# Mutating a nanobody against a Bacteroidota peptidyl-prolyl cis-trans isomerase

The target, a peptidyl-prolyl cis-trans isomerase from Bacteroidota: MITTASGLQYKTLKEGTGDKAKSGDEVFIHETMSYRNDSLLFDSRTLPTPVKVLIGGNQAIKGVDEGLRGMQQGEIRKMIVPPALSKRSGNPTFPHPDSVLVYEVELIEIVK

The starting nanobody (VHH): EVQLVESGGGLVQAGGSLRLSCVASGISFVHSYLAWYRQPPGNERDWVATIFYQITGYADSVKGRFTVSRDNAKNTLYLQMNSLEPEDTATYYCWDDFGDIWGQGTLVTVSS

The two are predicted to dock like this:
């Protein structure tokens, strides 16, 4: 498990190949997301197509945006996202707003 | 570019129901923090409900009467409003937190 300066923790579960994703790239991913105690909250593989994300485009929480950078096509990365990298400004209240989110992300394709 | 377009507003009698829709484009819909706000005539915008993945939160004034939901295949956010009261009269807006983008709003008028 690698810990970055922001506090994001990640581990490569399956190596990818080719170019590394970077800010400005559009990528297609599959992901699962859960709380630390592994209650599954989302599985993108229930959708008809992979999910598109513009890295650096404010299209995911900060931890996931950071964790996508450096991924290669075919890589699977586990990401442990602390609340500071998933907290939201504003008024909404969520159950467990300060909880850790656990992602497993597969990089399917780098488009641009 | 990000666009959010609300629809479904109208005139309804107290006790009635409406369902609002917000169609989103230019965002990674699956990953977004999306919310409904409302602005009663002559007042400020008030938070109504928020959704992130399947996690929802509600203002106390609407709990039990309103339900926020989403259809990821249609990039559409919904607000089901039941047991409507005259105090629910407002322009309802959808909001994408990541981009700080608002829709144009849809007017709901609840008559006594």
């Amino acid at each position: 498990m690698i810990t970055t300066a922001s506090g994001l923790q990640y581990k490569t579960l399956k190596e990818g190949t080719g170019d590394k994703a970077k800010s400005g790239d559009e990528v297609f991913i599959h992901e699962t997301m859960s709380y630390r105690n592994d209650s599954l909250l989302f599985d993108s593989r229930t959708l008809p197509t992979p999910v598109k994300v513009l890295i650096g485009g404010n299209q995911a929480i900060k931890g996931v945006d950071e964790g996508l950078r450096g991924m290669q096509q075919g890589e699977i990365r586990k990401m442990i996202v602390p609340p500071a990298l998933s907290k939201r400004s504003g008024n909404p209240t969520f159950p467990h707003p300060d909880s850790v989110l656990v992602y497993e992300v597969e990089l399917i394709e780098i488009v641009k | 570019e990000v666009q959010l377009v609300e629809s479904g507003g109208g005139l309804v009698q107290a006790g009635g129901s409406l369902r609002l829709s917000c169609v989103a484009s230019g965002i990674s819909f699956v990953h977004s923090y999306l919310a409904w706000y409302r602005q009663p005539p002559g007042n400020e915008r008030d938070w109504v409900a928020t959704i992130f993945y399947q996690i929802t939160g509600y203002a106390d004034s609407v709990k039990g009467r309103f339900t926020v939901s989403r259809d990821n295949a249609k990039n559409t956010l919904y607000l089901q409003m039941n047991s409507l009261e005259p105090e629910d009269t407002a322009t309802y807006y959808c909001w994408d937190d990541f981009g700080d983008i608002w829709g144009q709003g849809t007017l709901v008028t609840v008559s006594s």

The target site combines strands and loops. The strands supply nonpolar M33, L41, F42, V51 and L101, along with the polar groups of E31 and Y103. The loops contribute G57 to I61, basic K87 and R88, and T93 to P95.

The nanobody meets this surface with its binding loops, CDR1, CDR2 and CDR3. Numbering is sequential along each chain and follows no antibody scheme. Each mutant is compared with the baseline, the best design up to that point. All structures and binding outcomes here come from computation, not experiment.

## I51F + Q54I

With I51F + Q54I, the modelled interaction gets weaker. In CDR2, I54 packs against target L41, which glutamine only grazed, while position 51 makes no steady contact before or after. The contacts do not explain the loss.

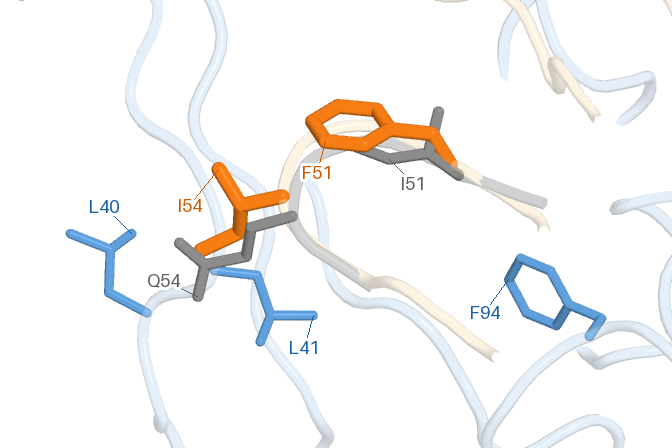
I51F and Q54I near target L40, L41 and F94, with old side chains gray, new ones orange and target residues blue. Throughout, dashed lines are the polar contacts of just the one model drawn; a bond that most other predictions lack is treated as absent in the text.

## Y53H + T56E

Y53H + T56E is predicted to impair binding severely. In the baseline's CDR2, Y53 hydrogen-bonds to target E31 and Y103 and packs against M33, F42 and Y103, whereas T56 only brushes target P95. The mutant cannot be placed confidently. Histidine may be too short to replace tyrosine, although the added charge could also matter.

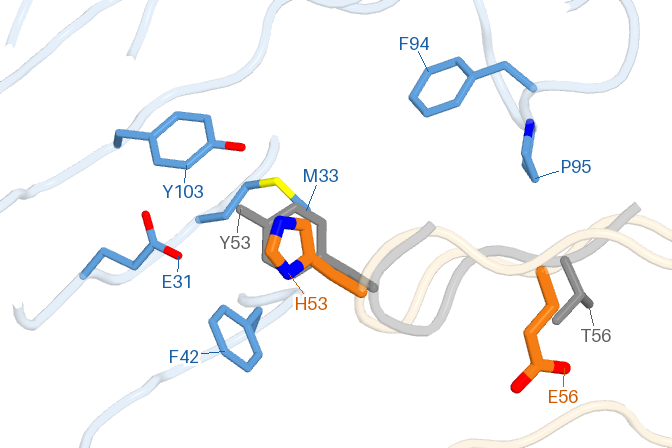
Y53H and T56E with target E31, M33, F42, P95 and Y103.

## H31M + Y53I

The modelled interface deteriorates sharply with H31M + Y53I. H31 in CDR1, like Y53, hydrogen-bonds to target E31. Neither new side chain can donate such a bond, so the carboxylate plausibly loses its partners. No reliable binding geometry emerges.

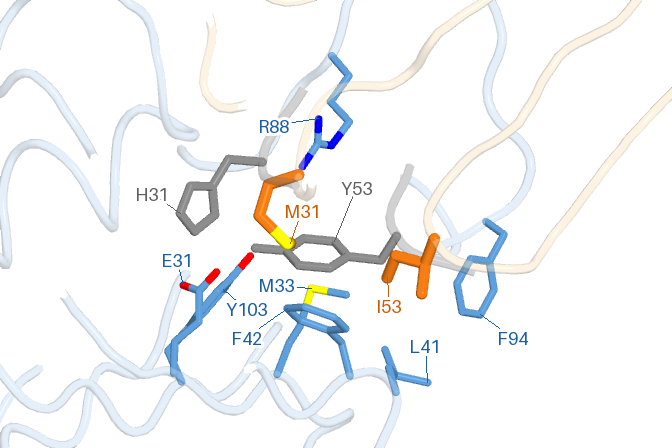
H31M and Y53I with target E31, M33, F42 and Y103.

## S28N + F52W + F98L

S28N + F52W + F98L is predicted to improve binding and becomes the baseline. In CDR2, the larger W52 ring keeps target I61 and F94 and also reaches M33, R88 and L101. In CDR1, N28 retains the hydrogen bond to the target's K52 backbone and adds one to that of Q59. In CDR3, L98 holds target Q59 and A60 but releases N58 and I61.

Elsewhere, binder Y33 gains a hydrogen bond to target T93, while it and binder D97 stop packing against target R88. Broader burial by tryptophan is a plausible contributor, but the mutations' effects cannot be separated.

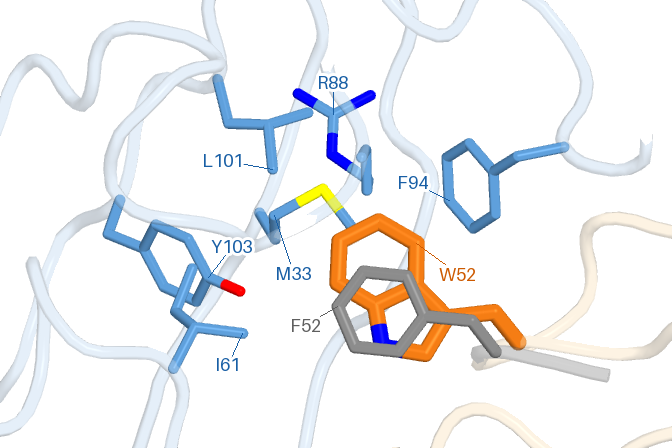
F52W with target M33, I61, R88, F94 and L101.

## W52V + I55V + D97E

W52V + I55V + D97E is far inferior by the score, and its placement is uncertain. Valine probably cannot span the surface that W52 covers. The mutant also shortens I55, which rests on target L41 and P95, and lengthens D97, which in this baseline forms a salt bridge with target K87.

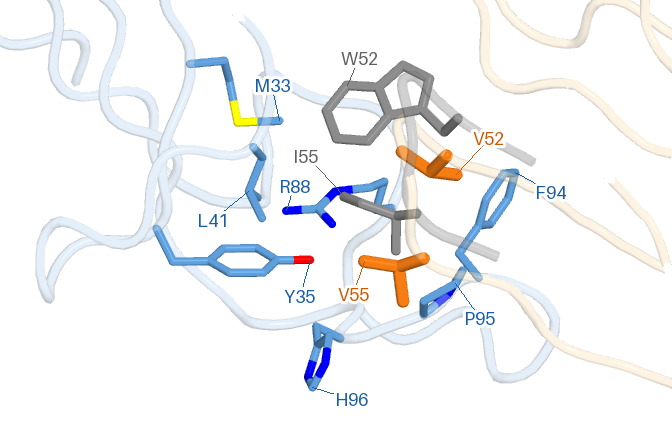
W52V and I55V with target M33, L41, F94 and P95.

## N28K + W52L + L98K

With N28K + W52L + L98K, the modelled interaction gets much weaker, and no dependable pose remains. Leucine offers less surface than W52, and lysines replace residues that lie against target Q59. Lost packing and added positive charge at a site containing basic residues are both possible causes.

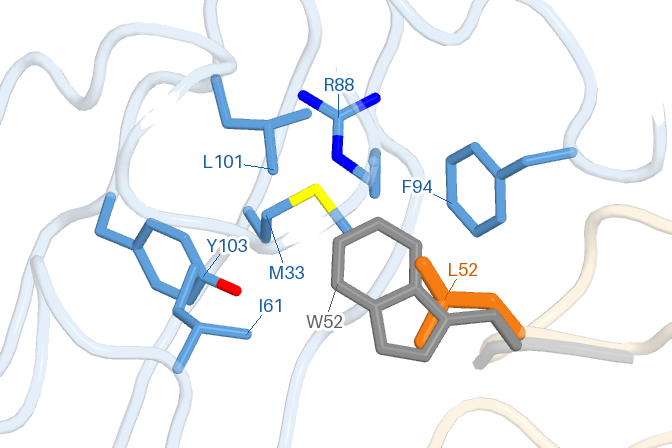
W52L, laid onto the baseline's pose, with target M33, R88, F94 and L101.

## N28I + L98Q

N28I + L98Q is predicted to impair binding. I28 packs against target K52 and Q59 but loses the hydrogen bonds to their backbone. Q98 keeps target Q59 and loses A60. The pair seems to put a nonpolar group where hydrogen bonding helps and a polar one where packing helps.

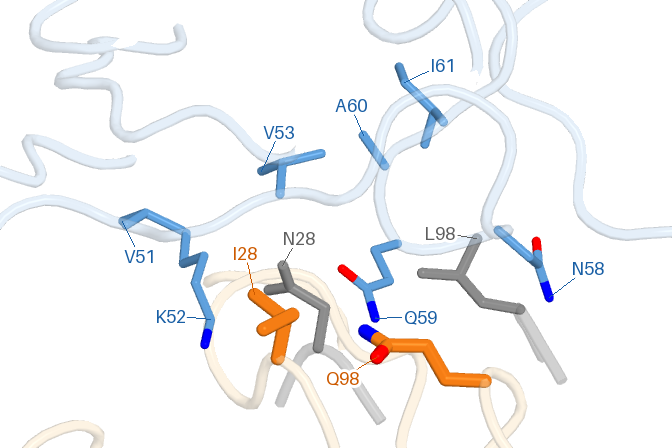
N28I and L98Q with target K52, Q59 and A60.

## I55F + D97R

The modelled interface deteriorates greatly with I55F + D97R. Arginine reverses the charge that pairs with target K87, and phenylalanine may crowd target L41 and P95. Without a trustworthy pose, both explanations remain inferences.

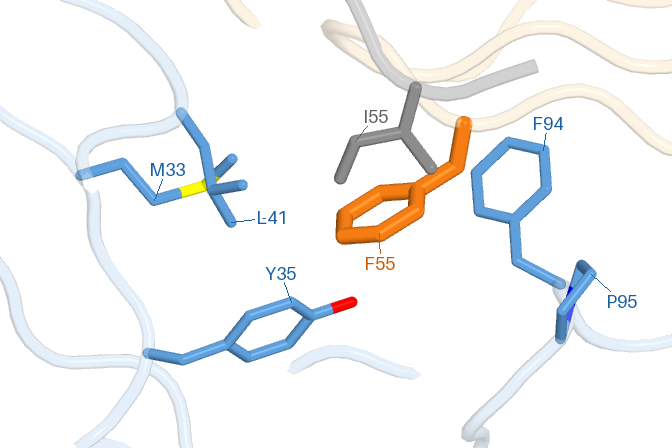
I55F with target Y35, L41 and P95.

## H31Q + Y33I

H31Q + Y33I is inferior by the score. Q31 still hydrogen-bonds to target E31 and now touches V51, but loses packing on E31 and A60 and the bond to the Q59 backbone. I33 keeps target F94 while giving up tyrosine's hydrogen bonds to T93. Binder V30 also leaves target V51, suggesting a generally looser CDR1.

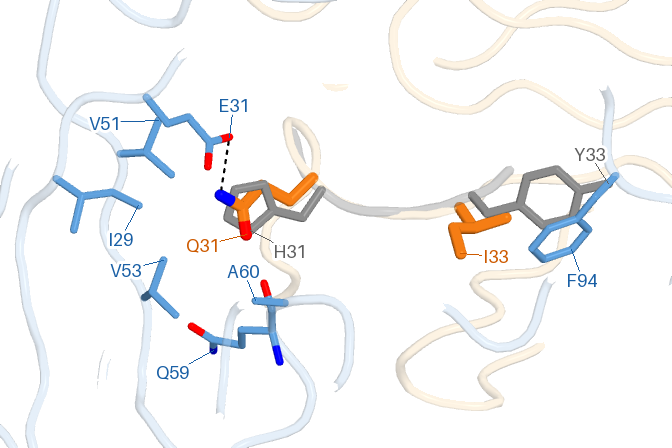
H31Q and Y33I with target E31, V51, Q59, A60 and F94.

## N28Q + G99Q

With N28Q + G99Q, the modelled interaction gets stronger, and both mutations are carried forward. Q28 keeps its bond to the target's K52 backbone and trades the Q59 hydrogen bond for packing on V51. In CDR3, where G99 had no steady contact, Q99 hydrogen-bonds to the backbone of target G57 and N58. Long, neutral amides appear well suited to these backbone groups. Binder L98 also gains target I61, and the backbone of binder D97 bonds to target K87.

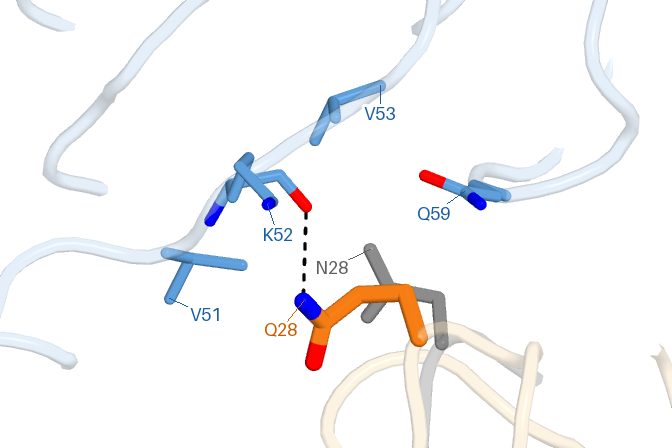
N28Q with target V51, K52 and Q59.

## Y33W + W52F

A large loss of binding is predicted for Y33W + W52F, which finds no convincing pose. Both original residues pack against target F94, so enlarging one ring and shrinking the other may spoil a shared fit. Tryptophan also lacks the Y33 hydroxyl, the likely partner of target T93.

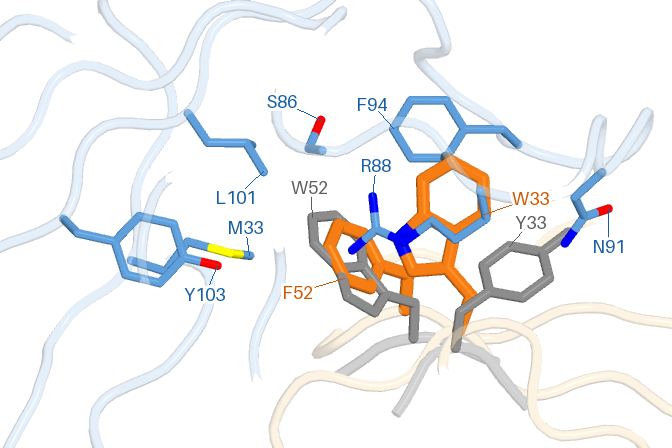
Y33W and W52F with target M33, R88, F94 and L101.

## Y33F + Y53L

By the score, Y33F + Y53L is much inferior. Both hydroxyls disappear, and presumably so do the hydrogen bonds from Y33 to target T93 and from Y53 to target E31 and Y103. The mutant's orientation is too uncertain to show which loss matters more.

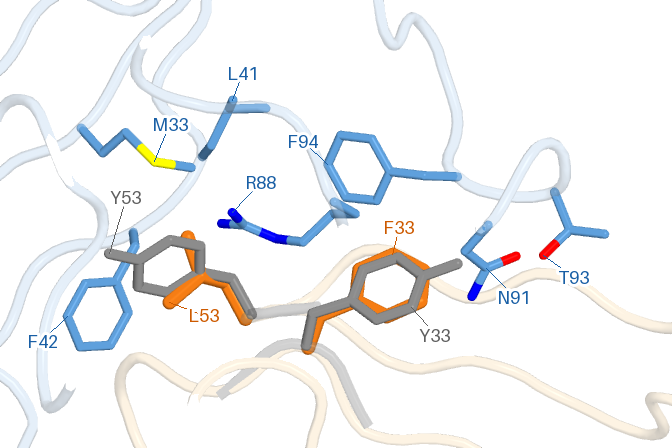
Y33F and Y53L with target M33, F42, T93 and F94.

## T50N + Y53W + L98Q

T50N + Y53W + L98Q makes the modelled interaction far weaker, leaving its geometry unresolved. In the baseline, T50 of CDR2 bonds to the target's T93 backbone, and L98 covers target Q59 to I61. Besides altering these residues, the mutant replaces Y53 with a bulkier ring that probably cannot reproduce its hydrogen bonds.

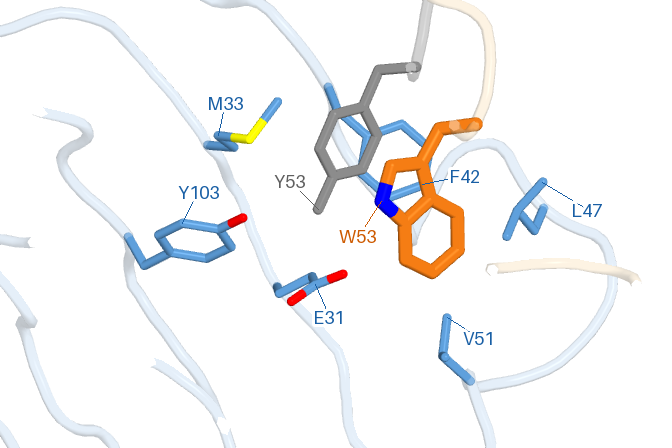
Y53W with target E31, M33, F42 and Y103.

## Y33L + D100S

The modelled interface improves with Y33L + D100S, which becomes the baseline. L33 keeps target F94 without hydrogen-bonding to T93, so those bonds appear dispensable. In CDR3, S100 grazes target K87, where aspartate had no steady contact. Binder H31 regains packing on target V51, and binder Y53 on target Y103. The benefit may come from these neighbours settling in, and neither mutation can be credited alone.

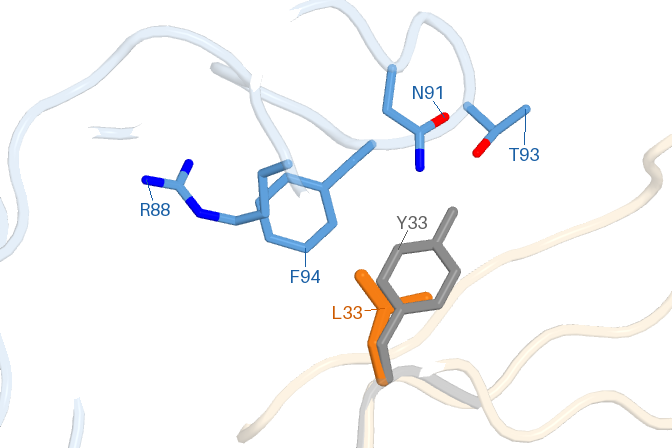
Y33L with target R88, T93 and F94.

## V30M + W52Q

V30M + W52Q is predicted to impair binding greatly, with no secure placement on the target. V30 in CDR1 fits against target F42, L47 and V51, where methionine may be too long. Glutamine replaces the broad W52 ring with a polar group that seems ill suited to target M33, F94 and L101.

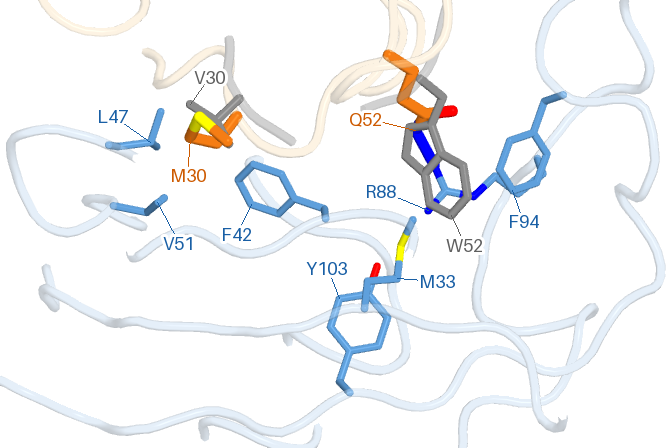
V30M and W52Q with target M33, F42, L47, V51 and F94.

## L33I + Y53D + L98N

With L33I + Y53D + L98N, the modelled interface deteriorates severely and the pose becomes unreliable. Aspartate removes the Y53 ring and could repel target E31. Asparagine offers less nonpolar surface to target A60 and I61, while isoleucine changes the branching next to target F94.

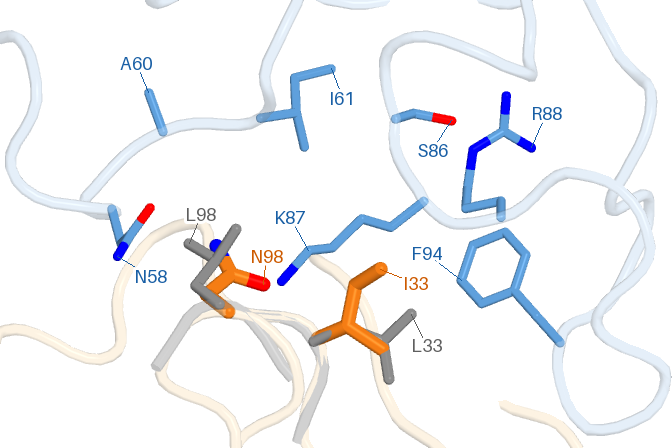
L33I and L98N, laid onto the baseline's pose, with target A60, I61 and F94.

## L98F + S100G

L98F + S100G leaves predicted binding about the same, so the baseline stays. F98 adds packing on target N58 and R88, but binder W52 loses target R88. Target K87 loses its bond to the binder's D97 backbone and its faint contact with position 100. Gains and losses may cancel.

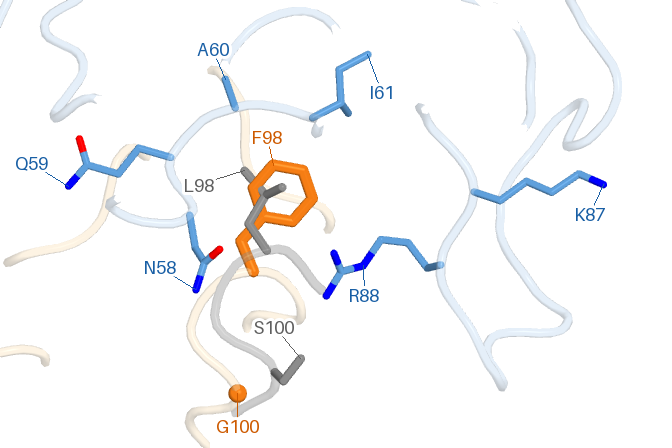
L98F and S100G with target N58, I61, K87 and R88.

## Y53A + D97E

Y53A + D97E is far inferior by the score and yields no credible pose. Alanine removes both the ring that meets target M33 and F42 and the hydroxyl that serves E31 and Y103. This seems the likelier cause, since D97E preserves charge, but neither is tested alone.

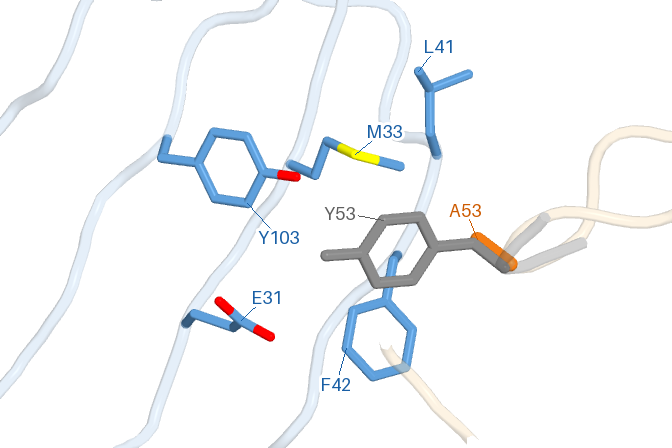
Y53A with target E31, M33, F42 and Y103.

## V30L + W52F + L98D

The modelled interaction gets much weaker with V30L + W52F + L98D. L30 loses target L47, and F52 loses target M33 and L101 while gaining I61. D98 abandons packing on target Q59 to I61 for a salt bridge with K87 and a hydrogen bond to N58. Binder Q28 and H31 also leave target V51. The new polar contacts apparently cannot repay the lost packing.

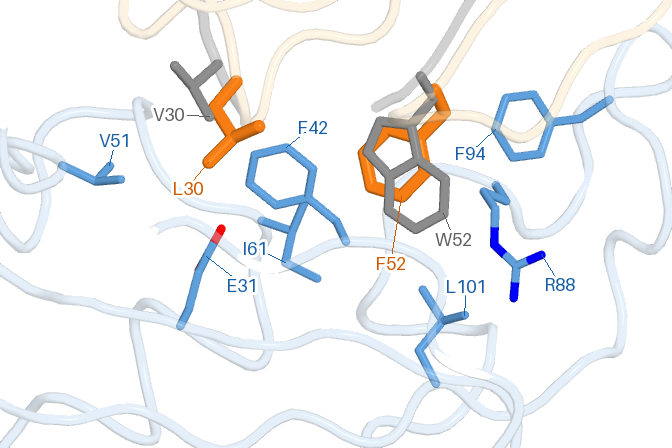
V30L and W52F with target F42, V51, I61, F94 and L101.

## The final design and what the target wants

The best design overall: EVQLVESGGGLVQAGGSLRLSCVASGIQFVHSLLAWYRQPPGNERDWVATIWYQITGYADSVKGRFTVSRDNAKNTLYLQMNSLEPEDTATYYCWDDLQSIWGQGTLVTVSS

It carries S28Q + Y33L + F52W + F98L + G99Q + D100S. It is far superior to the start by the score, and its interface is predicted with confidence.

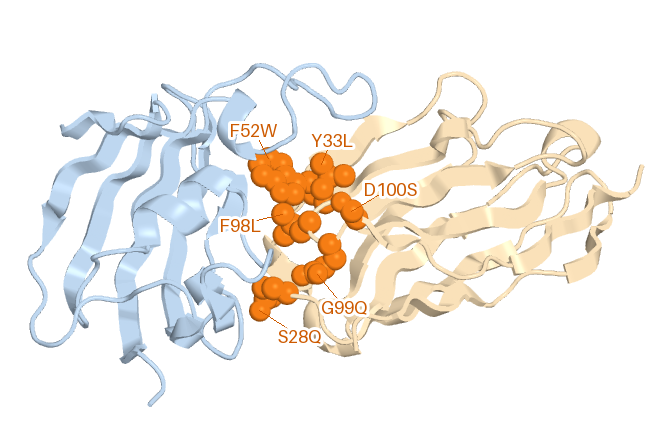
The final complex, with the target pale blue, the binder pale orange and side chains that differ from the start as orange spheres.

The predictions favor an aromatic pair in CDR2: tryptophan at 52 to cover target M33, R88, F94 and L101, and tyrosine at 53 to combine packing with hydrogen bonds to target E31 and Y103. Every mutant replacing W52 or Y53 fares far worse, although mutations always come in groups, so single-position preferences are inferred.

Around this pair, the models favor compact nonpolar side chains: V30 against target F42, L47 and V51, L33 against target F94, and I55 against target P95. Position 98 accepts leucine or phenylalanine against target Q59 to I61. The favored polar residues are H31, which both bonds to and packs on target E31, and glutamines at 28 and 99, which reach the target backbone.

The predictions argue against shrinking W52, replacing Y53 even with another aromatic residue, and making position 98 polar or charged. An added salt bridge appears to be a poor trade for close nonpolar packing.